The target was dephospho-CoA kinase.

Target sequence: MMLIGLTGGIASGKSLVAEELKRLGAHLIDADEIAREVVKRGLPAYNEIVKEFGEKILNPDKTINRKVLGNIVFSNTELRRRLERITHPKIRKKIDKYIKEIKGRNPDAIIVVDAVG

Starting antibody Fv, with heavy (H:) and light (L:) chains each numbered sequentially: VH: QVQLQESGPGLVKPSETLSLTCTVSGYSIKKLRAWGWIRQPPGKGLEWIGSIIQLFGTYYNPSLKTRVTISVDTSKNQFSLKLSSVTAADTAVYYCARLGAGVIWKGKPRYAAFDIWGQGTMVTVSS VL: QSALTQPPSASGSPGQSVTISCTGTSSNIGGYDSVSWYQQHPGKAPKLMIYEVSERASGVPDRFSGSKSGNTASLTVSGLQAEDEADYYCSSDDDSGNVVFGGGTKLTVL

Folding the sequences together gives this model.
């Protein structure tokens, strides 16, 4: 039995570790990909983020500029906490939904959620 | 169907090691799964002892962690519990159980639900 | 005592509804949709009734339902029948990955 420690990026599906986990029958959920999904234009987290941080964090097409937002919250712990209070409930809800869907298809599943902070 | 059966001595002396085995039938323990041990002192509630999640290792109740070992023997289709340095407080019915699906989130098990249980075996710690 | 708090007893007459509460913290029930309920008849092993707050296990009738609000989960048994008389345990897991159980509720059908 192979013991695998969880690190960021495993569930992206690009690593040899992720491919080996899938081969052994694990189901991978990429929390970073889900974080990107929940902040898509027009969704609740998107609206709350724009209200909180202003339109300066948007690209010309009105999508969130993740680099700009990332730089703002990287250097300021209070702003990072504010962003997390908006996003984490939505990310968690979507992960819970995926877990239920996987268990419905495969009640024997081992599910690995790769959460990046 | 899948059945779990506990076996081991029903009487253990204080300070010795309690050793139990769970035999799994109707299911190959070589498949990726998660398994656990739960105990219930007479007339009391349920207490989780620990779980083994294959590929990801063992997870123990912190109150018991220094005394507990859970292991798997795939050749015998079994998993087992050892609890060292027992006292009368370890007198209980011991259950083995299967987790319905294992979830690992940030390196920790989550969403534990034990969907199949053994019948339980009483272990008395007495001199 | 138990990491999750349940009332020690509950009762109802046949055909009535009873709700059993299970109160934890933001690190277990409040933080995750990881709540399970087990039924245990005397001398028998526990049986999984509800998982993930509200999902019924295979073969469990729909008169058993689960929910949560904040740090409190609830099991509701409607249309009470004599065979529902049993002990009921809630369970969750915490931020450290530990499984925690409630102290149990003895349900009596009057």
């Amino acid at each position: 039995m192979m013991l695998i420690g969880l690190t960021g990026g495993i569930a992206s599906g690009k690593s040899l570790v992720a491919e080996e986990l899938k081969r052994l029958g694990a189901h991978l959920i990429d929390a970073d990909e889900i974080a990107r999904e929940v902040v898509k234009r027009g969704l609740p987290a998107y609206n709350e983020i724009v209200k909180e941080f202003g339109e300066k964090i948007l690209n010309p097409d009105k999508t969130i500029n993740r680099k700009v937002l990332g730089n703002i919250v990287f250097s300021n712990t209070e702003l990072r906490r504010r962003l997390e209070r908006i996003t984490h409930p939505k990310i968690r809800k979507k992960i819970d939904k995926y877990i239920k869907e996987i268990k419905g298809r495969n009640p024997d599943a081992i599910i690995v959620v790769d959460a990046v902070g | 169907q899948v059945q779990l059966q506990e076996s081991g001595p029903g009487l253990v002396k204080p300070s010795e090691t309690l050793s139990l085995t769970c035999t799994v039938s109707g299911y190959s323990i070589k498949k990726l799964r998660a398994w656990g041990w739960i105990r219930q002192p007479p007339g009391k509630g349920l207490e989780w002892i620990g779980s083994i999640i294959q590929l990801f290792g063992t997870y123990y109740n912190p109150s018991l962690k220094t005394r507990v070992t859970i292991s798997v023997d795939t050749s015998k289709n079994q998993f087992s519990l050892k609890l060292s340095s027992v006292t009368a407080a370890d007198t209980a019915v011991y259950y083995c159980a299967r987790l319905g699906a294992g979830v690992i989130w940030k390196g920790k098990p989550r969403y534990a639900a034990f969907d199949i249980w053994g019948q339980g075996t009483m272990v008395t710690v007495s001199s | 005592q138990s990491a999750l708090t349940q009332p020690p007893s509950a009762s109802g007459s046949p055909g009535q509804s009873v709700t059993i509460s299970c109160t934890g913290t933001s690190s277990n029930i409040g933080g995750y949709d990881s709540v399970s309920w087990y039924q245990q008849h005397p001398g028998k092993a526990p049986k999984l009734m509800i998982y993930e707050v509200s999902e019924r296990a295979s073969g469990v009738p729909d008169r058993f339902s689960g929910s949560k609000s904040g740090n409190t989960a609830s099991l509701t048994v409607s249309g009470l029948q004599a065979e529902d008389e049993a002990d009921y345990y809630c369970s969750s897991d915490d931020d450290s990955g530990n499984v925690v159980f409630g102290g149990g509720t003895k349900l009596t059908v009057l």

All structures and effects on binding described here came from computational prediction, not from laboratory measurement.

The effect of H:G102I, in CDR-H3, on predicted binding was positive, and this design became the incumbent. Isoleucine kept the backbone hydrogen bonds that glycine had made to target A109 and I111, while H:Y111 and L:Y32 lost their contacts. The contacts did not explain the gain, although a β-branched residue may have favored the extended conformation needed to pair with the target's strand.

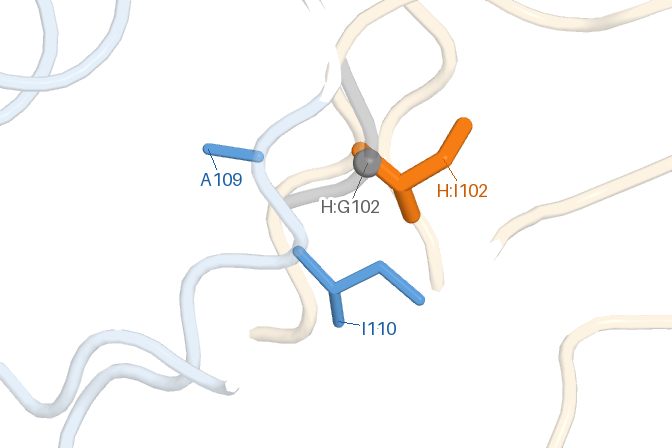
H:G102I beside target A109 and I110, with the old side chain gray, the new one orange and target residues blue. Here and below, any dashes link polar atoms that lie close in one sampled model; some don't hold up in repeat predictions, and the text doesn't count them.

H:L55K with H:I104G yielded a binder predicted to grip the target far less firmly than the incumbent, which was retained. H:L55, in CDR-H2, had rested against target L24, and H:I104 had hydrogen-bonded through its backbone to I111 and V113. The variant could not be placed reliably on the target. A charge beside a hydrophobic residue or a flexible glycine in the paired strand could have been responsible.

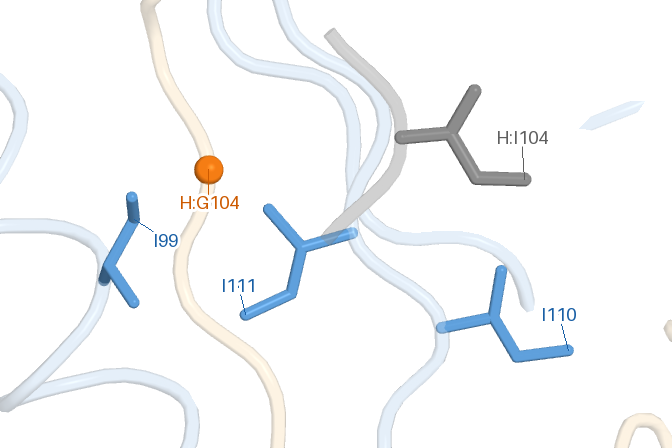
H:I104G, overlaid on the earlier design's pose, with target I99, I110 and I111.

The H:L55W, H:K106F and L:G30D substitutions together enhanced predicted affinity and were carried forward. Lysine at H:106 had only grazed target V113, whereas phenylalanine lay against A31, V113 and D114 and formed a backbone hydrogen bond to V113, apparently extending the strand pairing. Tryptophan preserved the contact with L24, and L:D30, in CDR-L1, brushed R92. The largest local change was at H:106, but its contribution was not isolated.

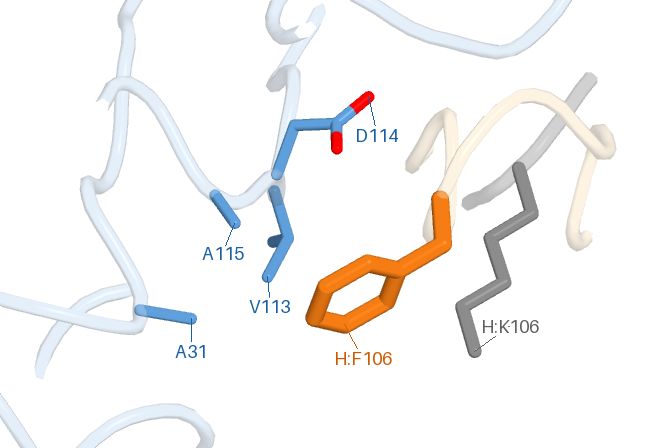
H:K106F with target A31, V113, D114 and A115.

After H:L32R and L:A57P, the binder was expected to show a gain in affinity, and it replaced the incumbent. In CDR-H1, leucine had touched target L24, A26 and I110, while arginine made only glancing contact with D108. However, H:W55 spread onto G25 and A26, and H:Y27 gained a hydrogen bond to D108. Neither residue at L:57, in CDR-L2, engaged the target steadily, so any benefit from either substitution may have been indirect.

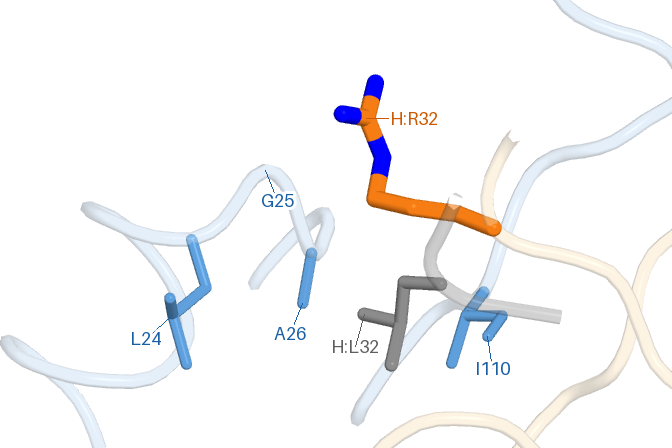
H:L32R with target L24, G25, A26 and I110.

The combined effect of H:R32L and H:W55L on predicted binding was roughly neutral, and the incumbent stood. Leucine at H:55 reached only target L24, but the restored H:L32 covered G25, A26 and I110, which tryptophan had occupied. Either position therefore seemed able to supply the hydrophobic cover for this patch.

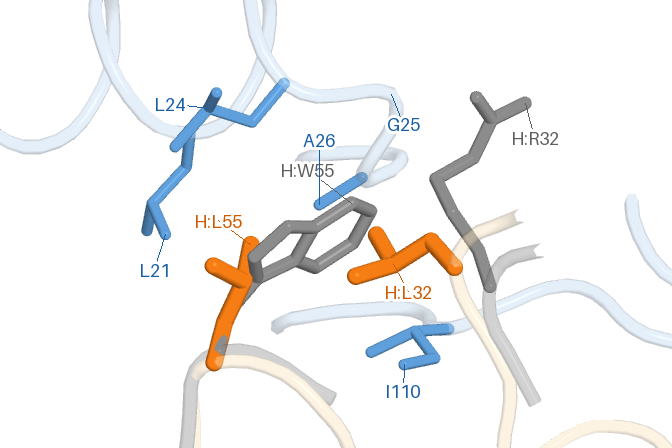
H:R32L and H:W55L with target L21, L24, G25, A26 and I110.

H:R32N, H:I104F and H:F106D gave a binder with a much weaker modelled grip, and the design was set aside. Asparagine, like arginine, just reached target D108. H:F104 kept its backbone bonds and added contacts with L6 and I110. H:D106 remained paired with V113 and bonded to the backbone of A115, but it gave up the ring's contacts and placed a negative charge near D114. Lost packing and repulsion were plausible causes, though the other substitutions could have contributed.

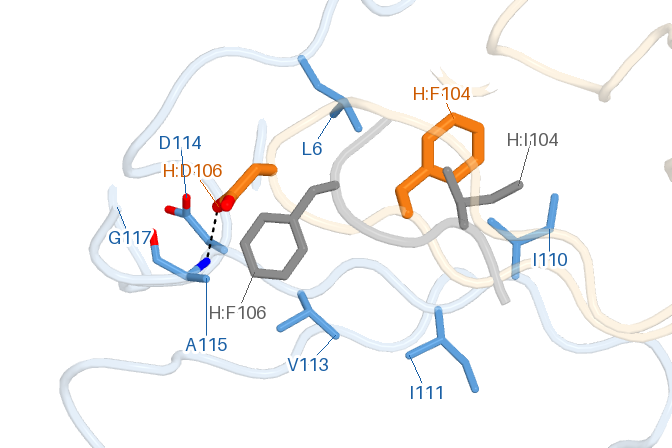
H:F106D and H:I104F with target L6, I110, I111, V113, D114, A115 and G117.

The H:R32L and H:F106K substitutions sharply reduced predicted affinity and were not kept. Leucine returned to target L24, A26 and I110, while H:W55 left G25 and A26 and H:Y27 lost its bond to D108. Lysine touched only A115, forfeiting phenylalanine's contacts with M2, A31, V113 and D114 and its backbone bond. Because H:L32 had been tolerated earlier, suspicion fell mainly on H:106.

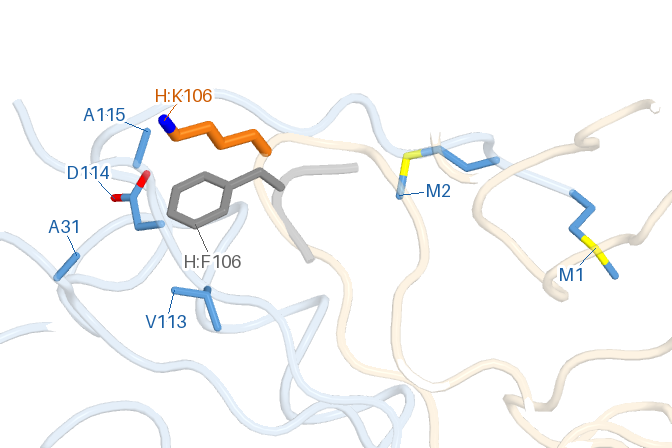
H:F106K with target M1, M2, A31, V113, D114 and A115.

After H:A101D, H:F106I and H:R110Y, the binder showed a large computed loss in affinity, leaving the incumbent in place. H:A101 had fitted against target K103 and A109 with a backbone bond to P107, H:F106 had covered the far end of the strand, and H:R110 had lain near the like-charged R92. No dependable binding geometry emerged for the variant, so the loss could not be traced to particular contacts.

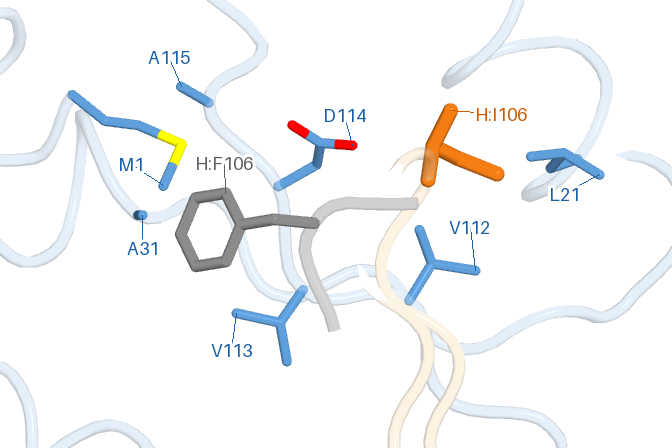
H:F106I, overlaid on the earlier design's pose, with target M1, L21, A31, V112, V113, D114 and A115.

The effect of H:W55L with H:F106K on predicted binding was strongly negative, and both were discarded. Leucine again reached only target L24. Lysine touched M1 and this time kept the backbone bond to V113, but did not replace the ring's packing. H:R32L and H:W55L had been neutral together, yet each fared badly alongside H:F106K, suggesting that the phenylalanine side chain mattered beyond its backbone bond.

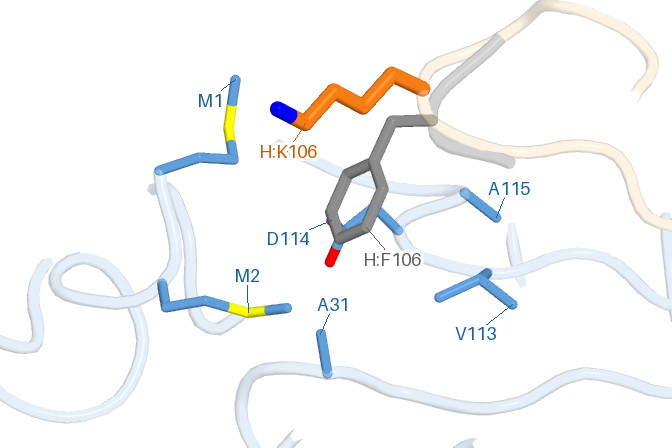
H:F106K with target M1, M2, A31, V113, D114 and A115.

H:I53E alone yielded a binder predicted to hold the target far less firmly, so the incumbent remained. Both residues at this CDR-H2 position made only marginal contact with target I110. Although H:R32 and H:R33 gained backbone-directed hydrogen bonds, H:W55 lost G25, H:F56 lost V112, and H:A101 lost its bond to P107. Isoleucine may have supported the neighboring binding residues in a way that a carboxylate could not.

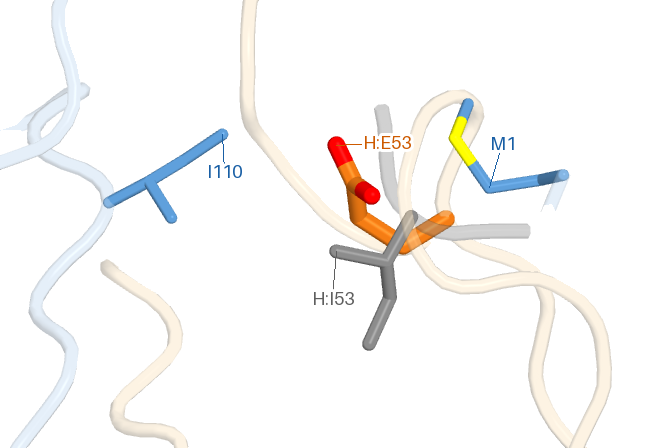
H:I53E with target M1 and I110.

The H:R110F and H:A112Y substitutions lowered modelled affinity and were dropped. Removing arginine ended an apparent repulsion with target R92, but neither new ring found a lasting contact, and H:F106 no longer nestled against V113. The added bulk may have disturbed CDR-H3 without burying any target surface in return.

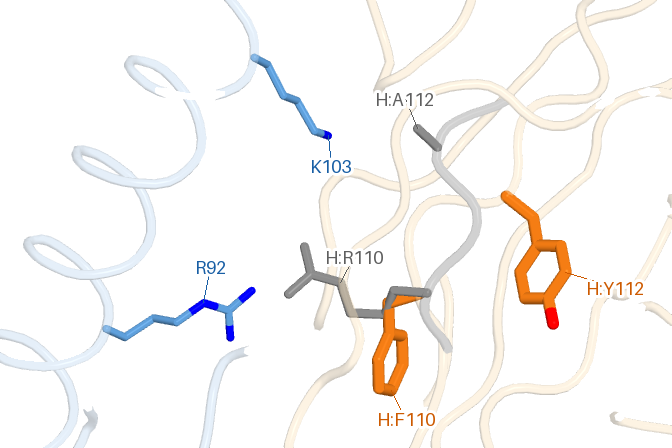
H:R110F and H:A112Y with target R92 and K103.

After H:F56Y and H:V103E, the binder was expected to lose affinity, and the incumbent was kept. Tyrosine retained target L21 but lost phenylalanine's contacts with I110 and V112. Glutamate still touched I99 and formed a salt bridge with K103, but gave up valine's contact with I111. The ion pair apparently could not offset the introduction of polar groups at two hydrophobic sites.

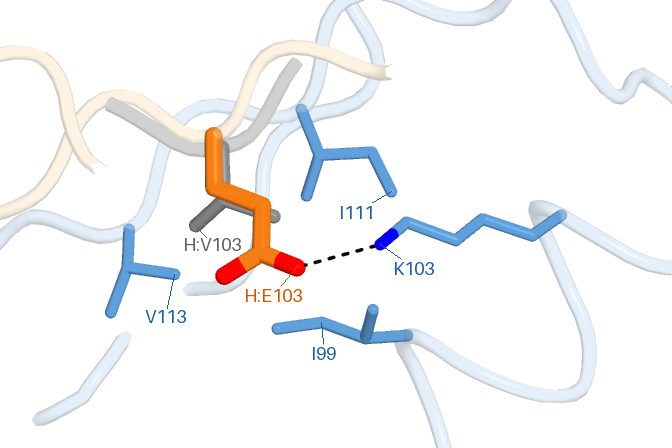
H:V103E with target I99, K103, I111 and V113.

The effect of H:V103A on computed binding was severely negative, and valine was retained. Valine had bridged target I99, on a helix, and I111, on the strand, whereas alanine scarcely reached either. The smaller side chain probably left this space underfilled. Glutamate's longer chain had at least maintained contact with I99, which may explain the milder loss in that design.

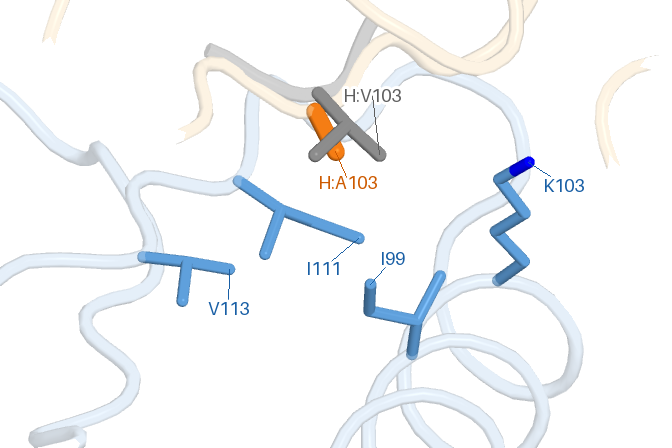
H:V103A with target I99, K103, I111 and V113.

H:A101I produced a binder with a weaker predicted grip than the incumbent, and it was not adopted. Isoleucine still touched target K103, but lost alanine's contact with A109 and its backbone bond to P107. The adjacent H:I102 also lost its bond to A109. A larger side chain seemed to pry this end of CDR-H3 away from the target loop.

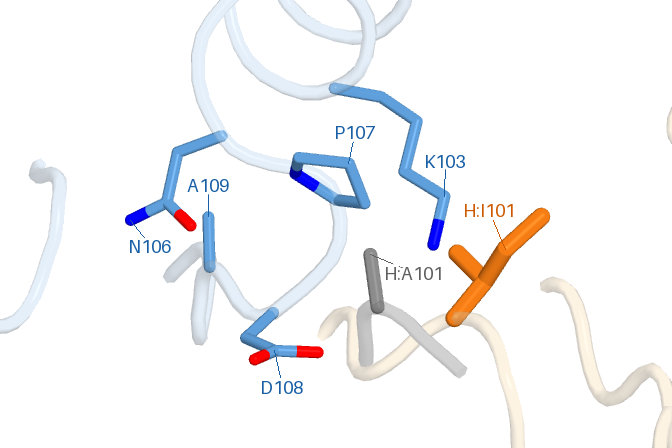
H:A101I with target K103, N106, P107, D108 and A109.

The H:A101Q, H:F106N and L:E52W substitutions greatly reduced predicted affinity, and the incumbent was unchanged. The binder shifted on the target. Glutamine, like isoleucine, kept only K103, and the bond from H:I102 to A109 was again lost. Asparagine bonded to the backbones of V113 and A115 but lacked the ring's broad packing. In CDR-L2, tryptophan exchanged a salt bridge with K103 for contacts with I99 and K100. Any of these changes could have contributed.

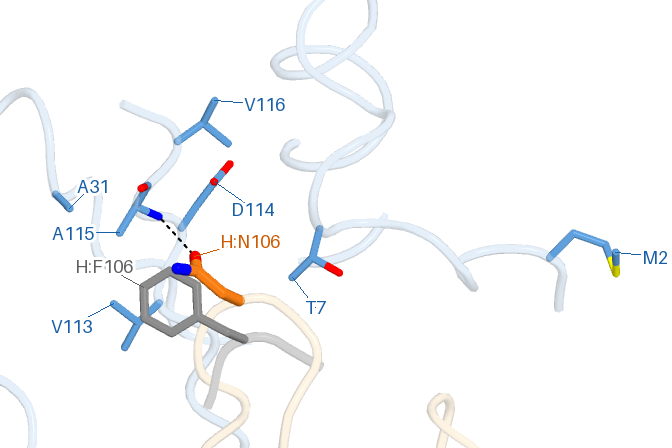
H:F106N with target M2, T7, A31, V113, D114, A115 and V116.

The best design overall was the fourth, which carried H:L32R, H:L55W, H:G102I, H:K106F, L:G30D and L:A57P. It had a confidently modelled interface and was predicted to bind far better than the starting antibody.

Final sequence: VH: QVQLQESGPGLVKPSETLSLTCTVSGYSIKKRRAWGWIRQPPGKGLEWIGSIIQWFGTYYNPSLKTRVTISVDTSKNQFSLKLSSVTAADTAVYYCARLGAIVIWFGKPRYAAFDIWGQGTMVTVSS VL: QSALTQPPSASGSPGQSVTISCTGTSSNIDGYDSVSWYQQHPGKAPKLMIYEVSERPSGVPDRFSGSKSGNTASLTVSGLQAEDEADYYCSSDDDSGNVVFGGGTKLTVL

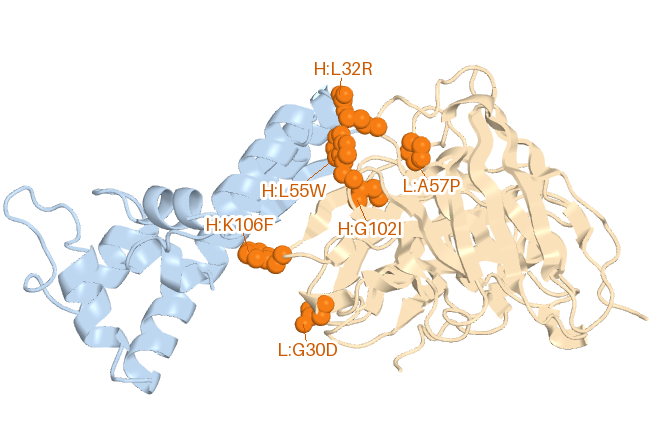
The final complex, with the target pale blue, the binder pale orange and side chains differing from the start shown as orange spheres.

The predictions favored a binder that paired its CDR-H3 backbone with the target from P107 to V113. Along this stretch they preferred a small alanine at H:101, isoleucine over glycine at H:102, valine between I99 and I111 at H:103, and phenylalanine against M2, A31, V113 and D114 at H:106. Isoleucine at H:104 was changed only in combinations, which fared poorly, and H:W105, lying against R92, I95 and V113, was never varied.

Beside the strand, the models favored hydrophobic residues at H:53 and H:56, and nonpolar cover for the L24–A26 patch and I110 from either H:W55 or H:L32. At the rim, the best design had H:Y27 bonded to D108, and L:E52 and L:E55 paired with K103 and K100, although none was tested alone. The changes to avoid, by these predictions, were enlarging H:101, shrinking H:103, placing a charge at H:53, and trading hydrophobic packing, especially that of H:F106, for polar contacts.